# Mutating an antibody Fv against a DUF3135 domain-containing protein

Target, a DUF3135 domain-containing protein from Saccharospirillaceae: MSVTTWDPTQKPNHPELTRVRGWTAQAWPSADALVQLSDDDRHTLQAWITLDWTLWEPVISQLTASELVHLMQLMTLAEGHIGGCDAGAKSTVIHAFRQHKAKFGAPDKELVRWIKANTQNRFLPYGPVL

Starting Fv, numbered sequentially along each chain: VH: QVQLQQPGTDLVKPGASVKLSCKASGYTFTTYWIHWVKQRPGQGLEWIGNIKPKNGSTNQNEKFKNKATLTVDKSSSTAYMHLSSLTSEDSAVYYCAIDDWEGNYWGQGTTLTVSS VL: DIVMTQSQKFMSTSVGDRVSVTCKASQNVYFFLAWYQQKPGQSPKALIYSLDDRASGVPDRFTGSGSGTDFTLTISDVQSEDLTEYFCEQAYSKYPTFGGGTKLEIK

Folding the sequences together gives this model.
């Protein structure tokens, strides 16, 4: 076990609620909307989108129905258009979908079709199928 | 309504090749991955691979990478699986399937018999 | 590959009983576990997705449970149409794998 020097500017290795709420305050209807992301946002997404579900759960559990929909949109597009964001079976979209279903009922069929049309990830949006 | 139409039977000789078809209707063909599944009597189900019709991307079980080739024809909304160098081990029912929000949709399966 | 094992190939039961079909994964598959029913001459029918979500139109007498590597399909109040074959399936790894199946038979 090694000891590293303190660096107070080091970013946390977990998603942060305030940052995620900032992203999910708006809809993400197409890849064109991704131009709104700053370079810092893109690097943060790259660092967070592949993190384990246990790190995402504290944030996702606090989101409203509309914030969960916006998160599913953003992460679907990020996986397809931002390098280093391929998440496979561990995609945050799946976790957000499960949270929405559990707390607020099943997401709209239109959202499901939109996700499937905008992803190459075979697991989206609802997890284990063929 | 979603339908996946497959021919009911095909009989072929060892060493030959066959191209199995799966014609889709009732949904936007380019949206969903199409899966292929093999079932031999008493041996359960084996996933062969899938294809995304929008761009032709595939994933395949390594067991089948030299046996099966997956393609699509978007103009006819049809997926194909080409099986090569047929042996008796290839005698099986072959299904195509898609996942949708409301559940799986499966073709009725093609029974392939490889017989001398 | 993740090996899915259904240790009982056949199980005997009676109409009205409660029966549990088990499935074991060779490694953790989290909640990426499904159950399929297949009647003779028919294609498979999905019963349970994502560990415990019933597919559309599936009666509530079918329940899925378990975690990690050990999974159970429970059928309460068994009906005559339930006396058929059941497969578990994992979709966690890069491609799905299926259990060998369990046939429910009349006692």
């Amino acid at each position: 076990m090694s000891v590293t020097t303190w660096d107070p500017t080091q970013k946390p290795n977990h998603p942060e609620l305030t940052r995620v709420r900032g992203w999910t305050a708006q809809a993400w209807p197409s890849a064109d909307a991704l131009v709104q992301l700053s370079d810092d946002d893109r690097h943060t997404l790259q660092a967070w989108i592949t993190l384990d579900w246990t790190l995402w759960e504290p944030v996702i559990s606090q989101l409203t129905a509309s914030e969960l929909v916006h998160l599913m949109q953003l992460m679907t597009l990020a996986e397809g258009h931002i390098g280093g964001c391929d998440a496979g079976a561990k995609s945050t979209v799946i976790h957000a979908f499960r949270q929405h279903k559990a707390k607020f009922g099943a997401p709209d069929k239109e959202l499901v079709r939109w996700i499937k049309a905008n992803t190459q990830n075979r697991f989206l949006p609802y997890g284990p199928v063929l | 309504q979603v339908q996946l139409q497959q021919p009911g039977t095909d009989l072929v000789k060892p060493g030959a090749s066959v191209k199995l078809s799966c014609k889709a209707s009732g949904y936007t063909f380019t949206t969903y991955w199409i899966h292929w599944v093999k079932q031999r009597p008493g041996q359960g189900l084996e996933w062969i691979g899938n294809i995304k019709p929008k761009n032709g991307s595939t994933n395949q079980n390594e067991k089948f990478k030299n046996k099966a080739t997956l393609t699509v024809d978007k103009s006819s909304s049809t997926a194909y699986m080409h099986l090569s160098s047929l042996t008796s081990e290839d005698s099986a029912v072959y299904y195509c399937a898609i996942d949708d929000w409301e559940g799986n949709y499966w073709g009725q399966g093609t029974t392939l018999t490889v017989s001398s | 590959d993740i090996v899915m094992t259904q240790s009982q190939k056949f199980m005997s039961t009676s109409v009205g009983d409660r029966v549990s079909v088990t499935c074991k994964a060779s490694q953790n598959v989290y909640f990426f576990l499904a159950w399929y029913q297949q009647k003779p001459g028919q294609s498979p029918k999905a019963l349970i997705y994502s560990l415990d979500d019933r597919a559309s139109g599936v009666p509530d007498r079918f329940t899925g449970s378990g975690s990690g590597t050990d999974f159970t399909l429970t059928i309460s109040d068994v009906q005559s149409e339930d006396l058929t074959e059941y497969f578990c399936e994992q979709a966690y790894s890069k491609y799905p794998t299926f259990g060998g199946g369990t046939k429910l038979e009349i006692k």

All structures and binding outcomes here are computer predictions, not measurements.

1. The first round puts isoleucine in place of VL Phe32 (CDR-L1) and glutamate in place of VL Ser50 (CDR-L2). Predicted binding is reduced. Isoleucine touches target Pro128 but gives up the ring's contacts with target Ala89, Ile94 and Gly127. Glutamate forms a salt bridge with target Arg98 and hydrogen-bonds to the target backbone at Gly127 rather than Tyr126. The new charge pair may not repay the lost packing, though the mutations cannot be judged separately. The starting Fv remains the working design.

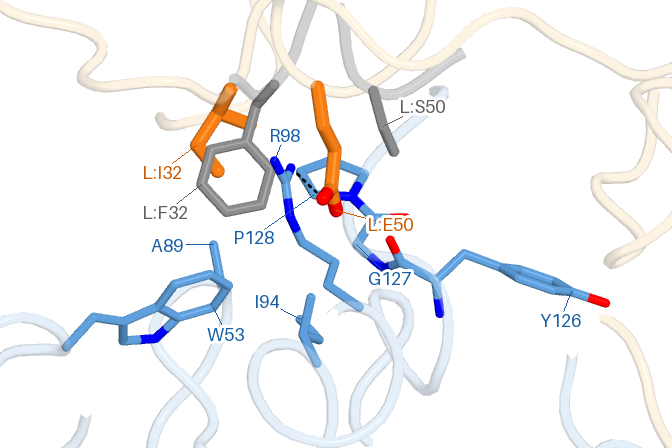
Isoleucine in place of VL Phe32 and glutamate in place of VL Ser50, with old side chains gray, new ones orange, and target residues including Ile94, Arg98 and Pro128 blue. Dashes in these pictures mark polar contacts in a single prediction; the text follows the consensus of the predictions, so the two can differ.

2. Glycine in place of VH Tyr32 (CDR-H1), with aspartate in place of VH Trp101 (CDR-H3), leaves predicted binding about unchanged. Glycine loses the tyrosine's contact with target Lys116. Tryptophan lies against target Lys109, Val112 and Tyr126; aspartate loses Val112 but pairs with Lys109 and hydrogen-bonds to Tyr126. Polar contacts may offset the missing aromatic surface. Neither mutation is kept.

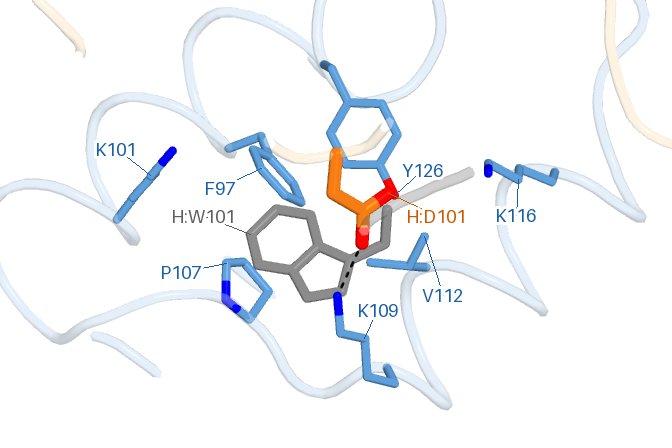
Aspartate in place of VH Trp101, near target Lys109, Val112 and Tyr126.

3. Aspartate in place of VL Tyr95 (CDR-L3) is predicted to be tolerated, without benefit. Either side chain only grazes target Arg122, so the added negative charge finds no salt bridge. Elsewhere, VH Lys54 gains a hydrogen bond to the backbone of target Ala117. The working design stays as it is.

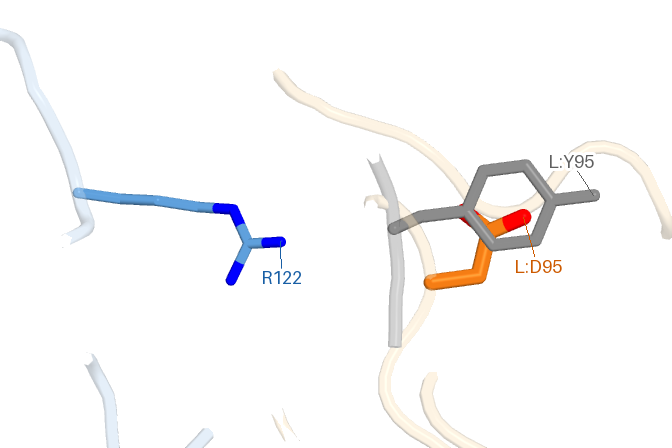
Aspartate in place of VL Tyr95, with target Arg122.

4. With tyrosine in place of VH Trp101 and leucine in place of VL Tyr95, predicted affinity is about the same. Tyrosine keeps the tryptophan's partners and adds target Phe97, Ala106 and Pro107, hydrogen-bonding to the proline's backbone. Leucine makes no lasting contact, and VH Trp33 loses its packing against target Gln120 and Arg122. Gains and losses may cancel, and the pair is set aside.

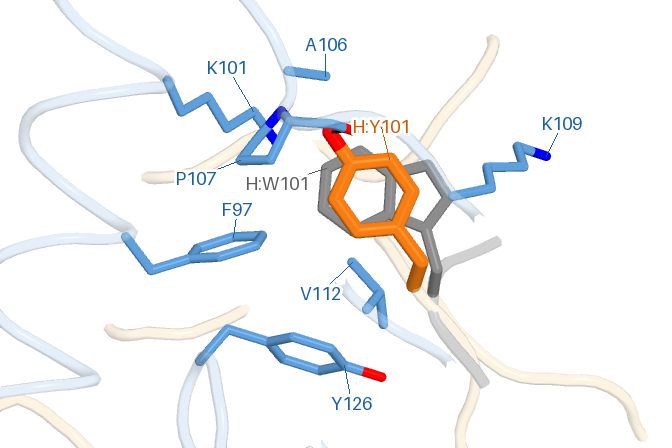
Tyrosine in place of VH Trp101, among target Phe97, Pro107, Lys109 and Tyr126.

5. Tyrosine in place of VH Ala97, at the base of CDR-H3, is predicted to be severely damaging. Alanine just reaches Leu130, the target's last residue. The variant cannot be placed reliably on the target, so its contacts are unknown. Plausibly, a large ring does not fit where a methyl group sits. Alanine stays.

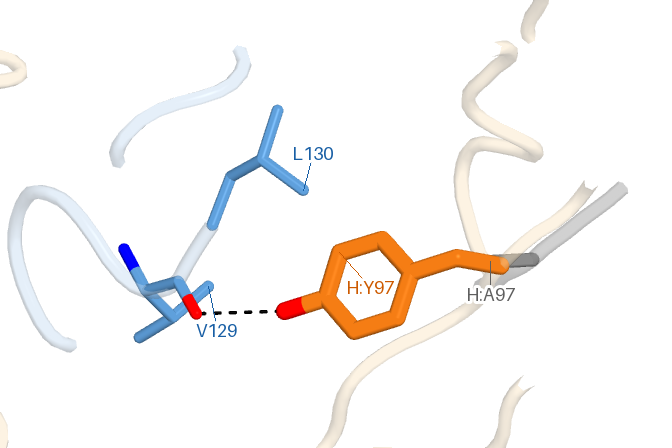
Tyrosine in place of VH Ala97, with target Val129 and Leu130.

6. This round combines aspartate in place of VH Ser57 (CDR-H2) with leucine in place of VL Phe31 (CDR-L1), and the calculation shows no clear preference. Serine's marginal contact with target Gln120 disappears. Leucine still rests against target Arg98 but loses the phenylalanine's contacts with target Trp53 and Ile94. A new salt bridge from VL Asp53 to target Arg98 may compensate. Neither mutation is carried forward.

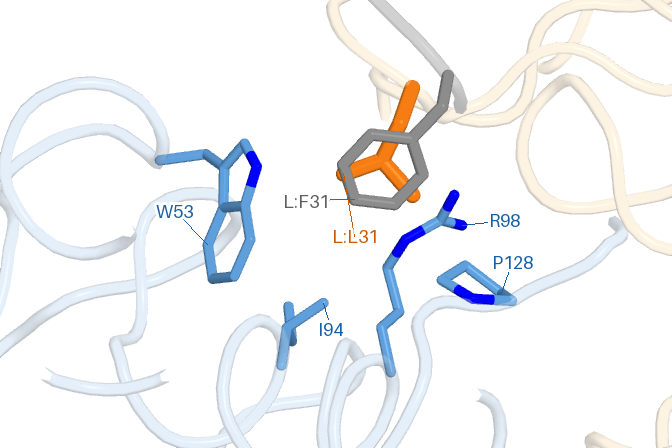
Leucine in place of VL Phe31, with target Trp53, Ile94 and Arg98.

7. Glutamine in place of VH Asp99 (CDR-H3) is expected to hurt binding. Aspartate sits against target Val129 and hydrogen-bonds to the backbone of target Leu130. The longer glutamine may fit poorly beside this tail, but no dependable model of the complex emerges to support that idea. Aspartate is retained.

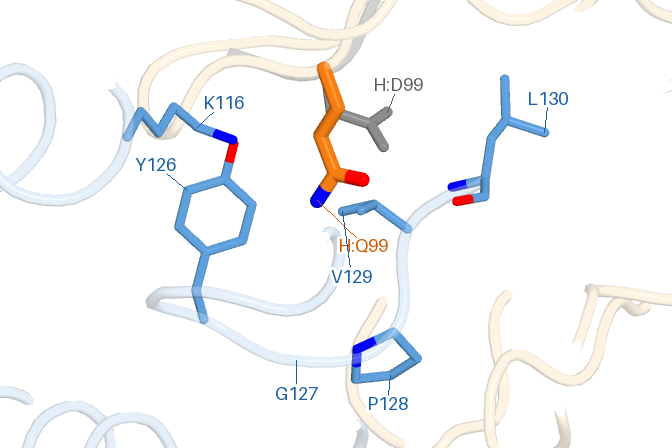
Glutamine in place of VH Asp99, overlaid on the earlier design's pose near target Val129 and Leu130.

8. Glycine in place of VH Asn50 (CDR-H2) is favored by the calculation. Asparagine only brushes target Arg122, and glycine has no stable target contact, so direct contacts do not explain the gain. Removing the side chain may let the loop settle differently: nearby VH Lys54 gains a hydrogen bond to the backbone of target Ala117, although that bond also appears in round 3 without benefit. VH Gly50 enters the working design.

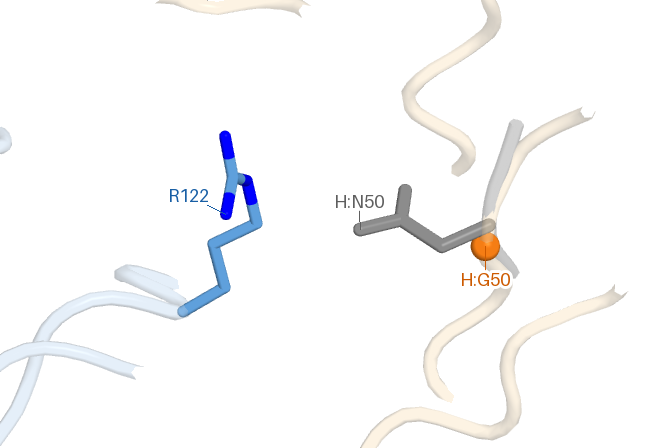
Glycine in place of VH Asn50, with target Arg122.

9. Leucine in place of VH Tyr32 and glutamate in place of VL Asp53 (CDR-L2) together give lower predicted affinity. Leucine preserves the contact with target Lys116, and glutamate the salt bridge with target Lys101. The losses lie elsewhere: VH Thr31 leaves target Lys116, VL Pro96 leaves target Arg122, and VH Asp99 loses its hydrogen bond to the backbone of target Val129. Altered side-chain shapes may shift the wider fit. Both mutations are dropped.

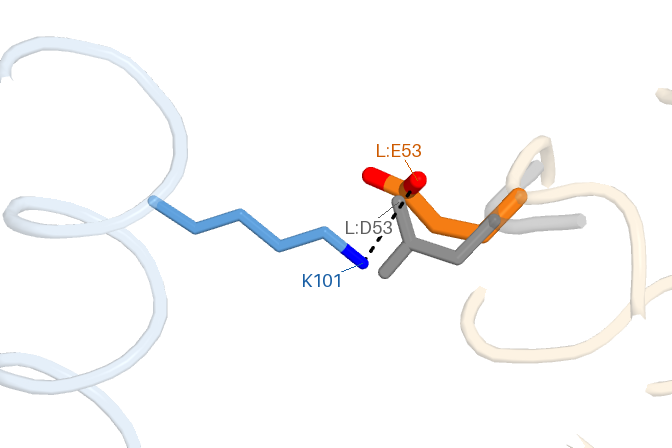
Glutamate in place of VL Asp53, with target Lys101.

10. Proline in place of VL Asp53 is disfavored by the calculation. Proline touches Lys101, on a target helix, but cannot reproduce aspartate's salt bridge to it. The backbone hydrogen bond from VH Trp101 to target Tyr126 is among the other losses. Both the missing charge and proline's constrained backbone could contribute. The working design keeps aspartate.

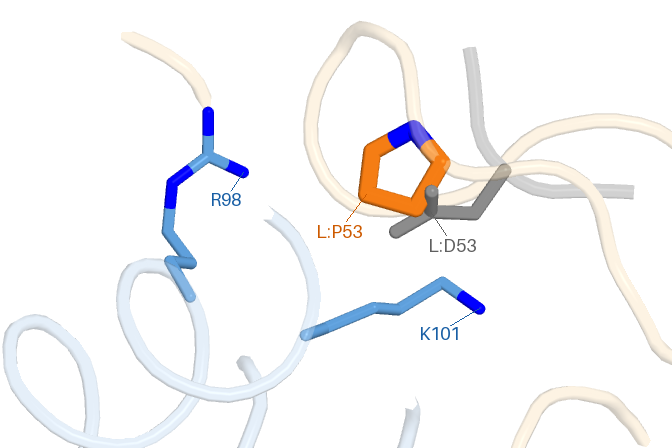
Proline in place of VL Asp53, with target Arg98 and Lys101.

11. Aspartate in place of VH Trp33 (CDR-H1) comes with tryptophan in place of VL Lys94 (CDR-L3). The pair is predicted to be damaging. VH Trp33 lies against target Gln120 and Arg122 and hydrogen-bonds to the glutamine's backbone, whereas the short aspartate holds no contact. VL position 94 loses its backbone bond to target Arg122, and VH Lys52 releases the target backbone at Lys116 and Thr119. A looser hold on this stretch is a likely cause, though neither mutation is isolated. Both are discarded.

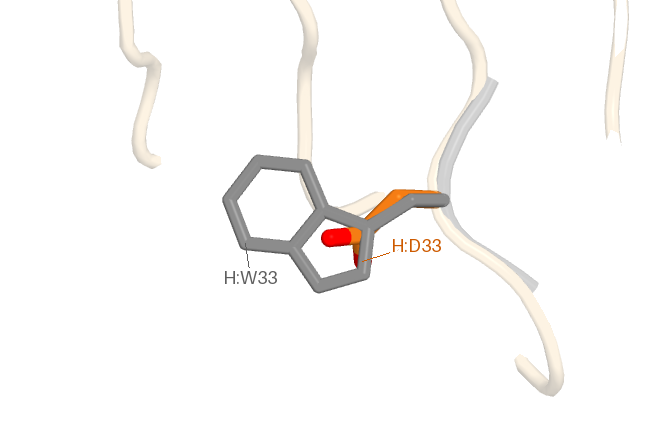
Aspartate in place of VH Trp33, with the old binder overlaid on the new pose and no target residue near enough to draw.

12. With aspartate in place of VL Lys94, predicted binding is essentially unchanged. This position hydrogen-bonds to target Arg122 through its backbone both before and after, which probably explains why reversing the side chain's charge matters little. VH Trp101 loses its backbone bond to target Tyr126 at no evident net cost. Lysine stays.

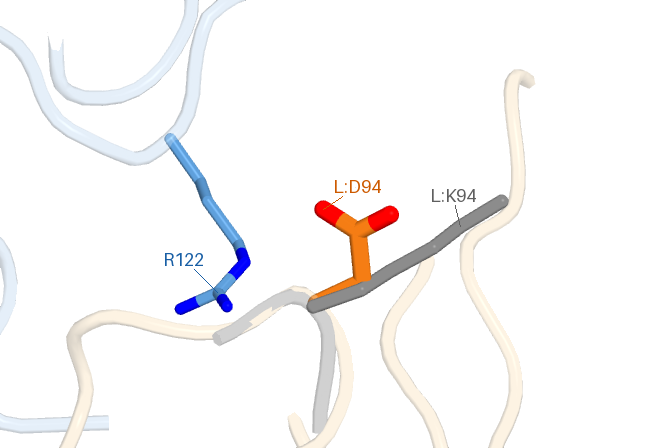
Aspartate in place of VL Lys94, with target Arg122.

13. Tyrosine in place of VH Lys54 (CDR-H2), together with tryptophan in place of VL Phe31, reduces predicted binding. Lysine's hydrogen bond to the backbone of target Ala117 gives way to a glancing contact with target Gln120. Tryptophan meets the same target Ile94 and Arg98 as phenylalanine, while neighboring VL Phe32 loses target Phe123 and VH Trp33 loses its bond to target Gln120. The added bulk seems to offer nothing in return. Neither mutation is kept.

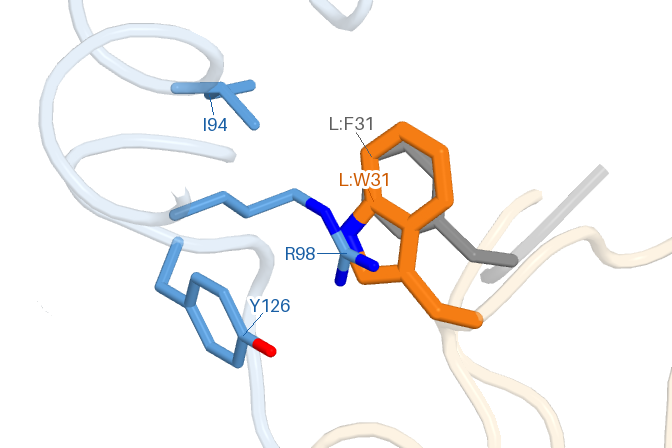
Tryptophan in place of VL Phe31, with target Ile94, Arg98 and Tyr126.

14. Isoleucine in place of VH Thr31 (CDR-H1) and asparagine in place of VH Asp99 are predicted to be tolerated, with no net gain. Isoleucine extends threonine's contact with target Lys116 along the helix to Arg113 and Ala117. Asparagine, similar in size to aspartate, stays against target Val129 but loses the hydrogen bonds to the target backbone at Val129 and Leu130. Better packing may balance weaker polar anchoring. The working design is unaltered.

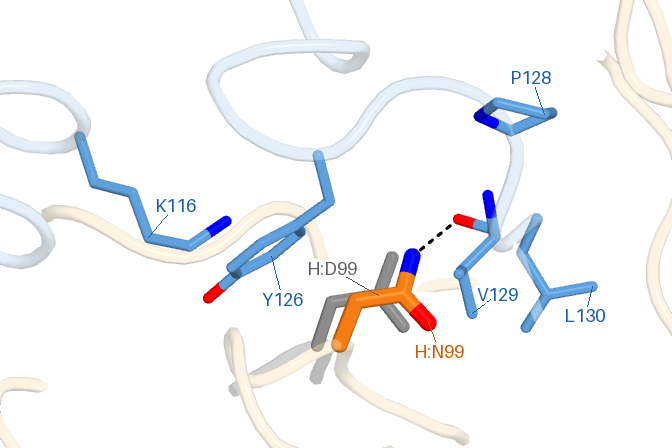
Asparagine in place of VH Asp99, near target Pro128, Val129 and Leu130.

15. Phenylalanine in place of VH Asn55 (CDR-H2), with glycine in place of VL Ser93 (CDR-L3), improves predicted binding. Where asparagine hardly reaches target Gln120, the ring lies against both that residue and Thr119. Glycine preserves serine's backbone bond to target Arg122. VH Ser57 and the VL Ala91 backbone gain hydrogen bonds to target Gln120 and Arg122, respectively, while VH Trp33 and VL Tyr36 lose theirs to the target backbone. Fuller coverage of the target loop is a plausible cause, but glycine may also contribute. Both mutations join the working design.

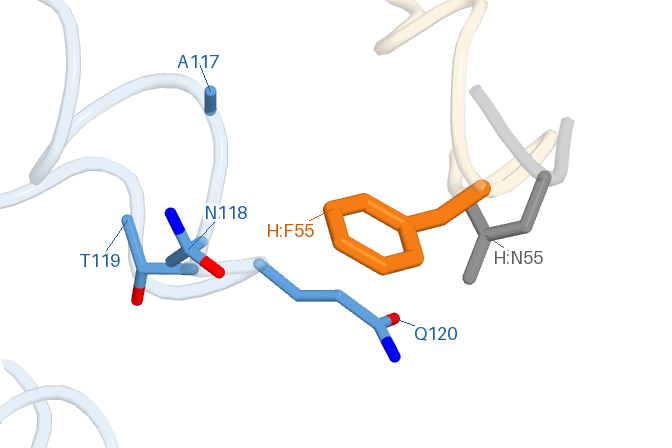
Phenylalanine in place of VH Asn55, beside target Thr119 and Gln120.

16. Glutamine in place of VL Phe31 and phenylalanine in place of VL Tyr49 (framework) leave predicted affinity about level. Glutamine loses the ring's packing against target Ile94 and only skims Arg98. At VL position 49, contact with target Tyr126 and Val129 survives removal of the hydroxyl, suggesting that the ring does most of the work. VL Asp53 gains a hydrogen bond to target Tyr126. The pair is not adopted.

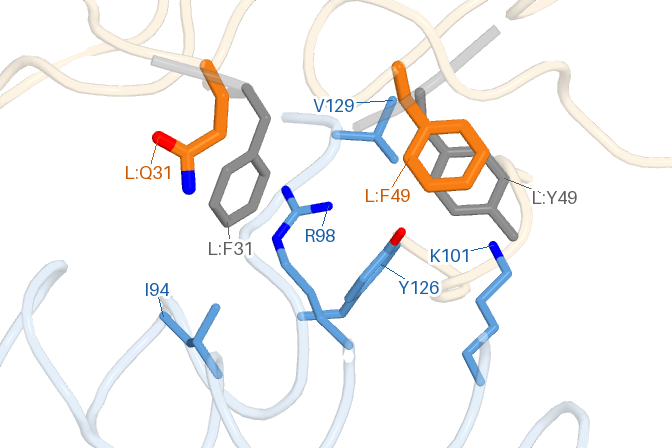
Glutamine in place of VL Phe31 and phenylalanine in place of VL Tyr49, with target Ile94, Arg98, Tyr126 and Val129.

17. Isoleucine in place of VH Thr31 is now paired with valine in place of VH Trp101, and the combination is predicted to be advantageous. Threonine here touches only target Ala117, whereas isoleucine also spans Arg113 and Lys116. Valine gives up target Phe97, Ala106 and Lys109, keeps Val112 and Tyr126, and adds Pro125. Branched nonpolar side chains seem to suit these surfaces. Unlike in round 14, isoleucine's packing comes with the VH Asp99 hydrogen bonds intact, though neither mutation is tested alone. Both are kept.

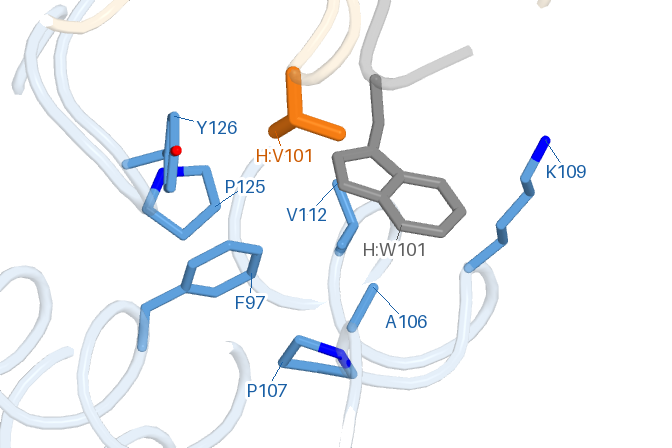
Valine in place of VH Trp101, near target Val112, Pro125 and Tyr126.

The best design overall carries VH Ile31, Gly50, Phe55 and Val101, plus VL Gly93. The calculation strongly favors it over the starting Fv and models its interface with confidence.

Final sequence: VH: QVQLQQPGTDLVKPGASVKLSCKASGYTFTIYWIHWVKQRPGQGLEWIGGIKPKFGSTNQNEKFKNKATLTVDKSSSTAYMHLSSLTSEDSAVYYCAIDDVEGNYWGQGTTLTVSS VL: DIVMTQSQKFMSTSVGDRVSVTCKASQNVYFFLAWYQQKPGQSPKALIYSLDDRASGVPDRFTGSGSGTDFTLTISDVQSEDLTEYFCEQAYGKYPTFGGGTKLEIK

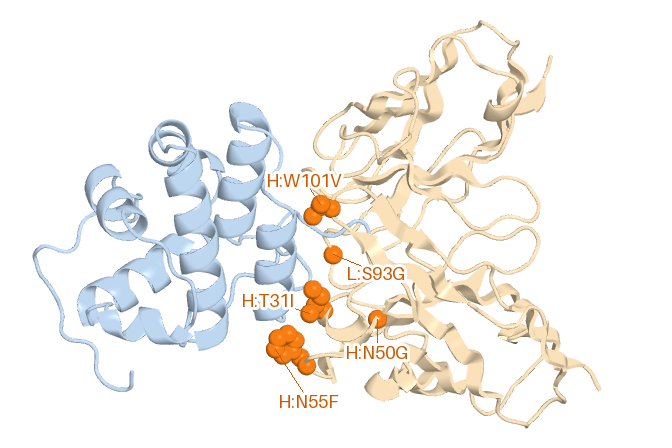
The whole final complex, with the target pale blue, the binder pale orange, and side chains that differ from the start as orange spheres.

The predictions favor a binder that holds the target's tail, from Tyr126 to Leu130, with both packing and hydrogen bonds. A short acidic side chain at VH 99 bonds to the tail's backbone, while VH His35 and Trp106 and VL Phe32, Tyr49, Ala91 and Pro96 surround it. Nearby, aspartate at VL 53 pairs with target Lys101.

Along the target helix from Val112 to Ala117, the favored combination is branched and nonpolar, with isoleucine at VH 31 and valine at VH 101. The following loop, through target Arg122, is best served in these models by aromatic rings at VH 33 and 55 and by backbone hydrogen bonds from CDR-L3. Lysines at VH 52 and 54 bond to the target backbone where helix meets loop. Glycine is preferred to asparagine at VH 50, the only predicted gain traced to a single mutation. VL 31, 94 and 95 each accept some variation.

Above all, the predictions argue against a bulky ring at VH 97. They also disfavor glutamine at VH 99 and proline at VL 53. With less certainty, because the evidence comes from paired mutations, they discourage removing the rings at VH 33 or VL 32, replacing VH Lys54, or lengthening the acid at VL 53.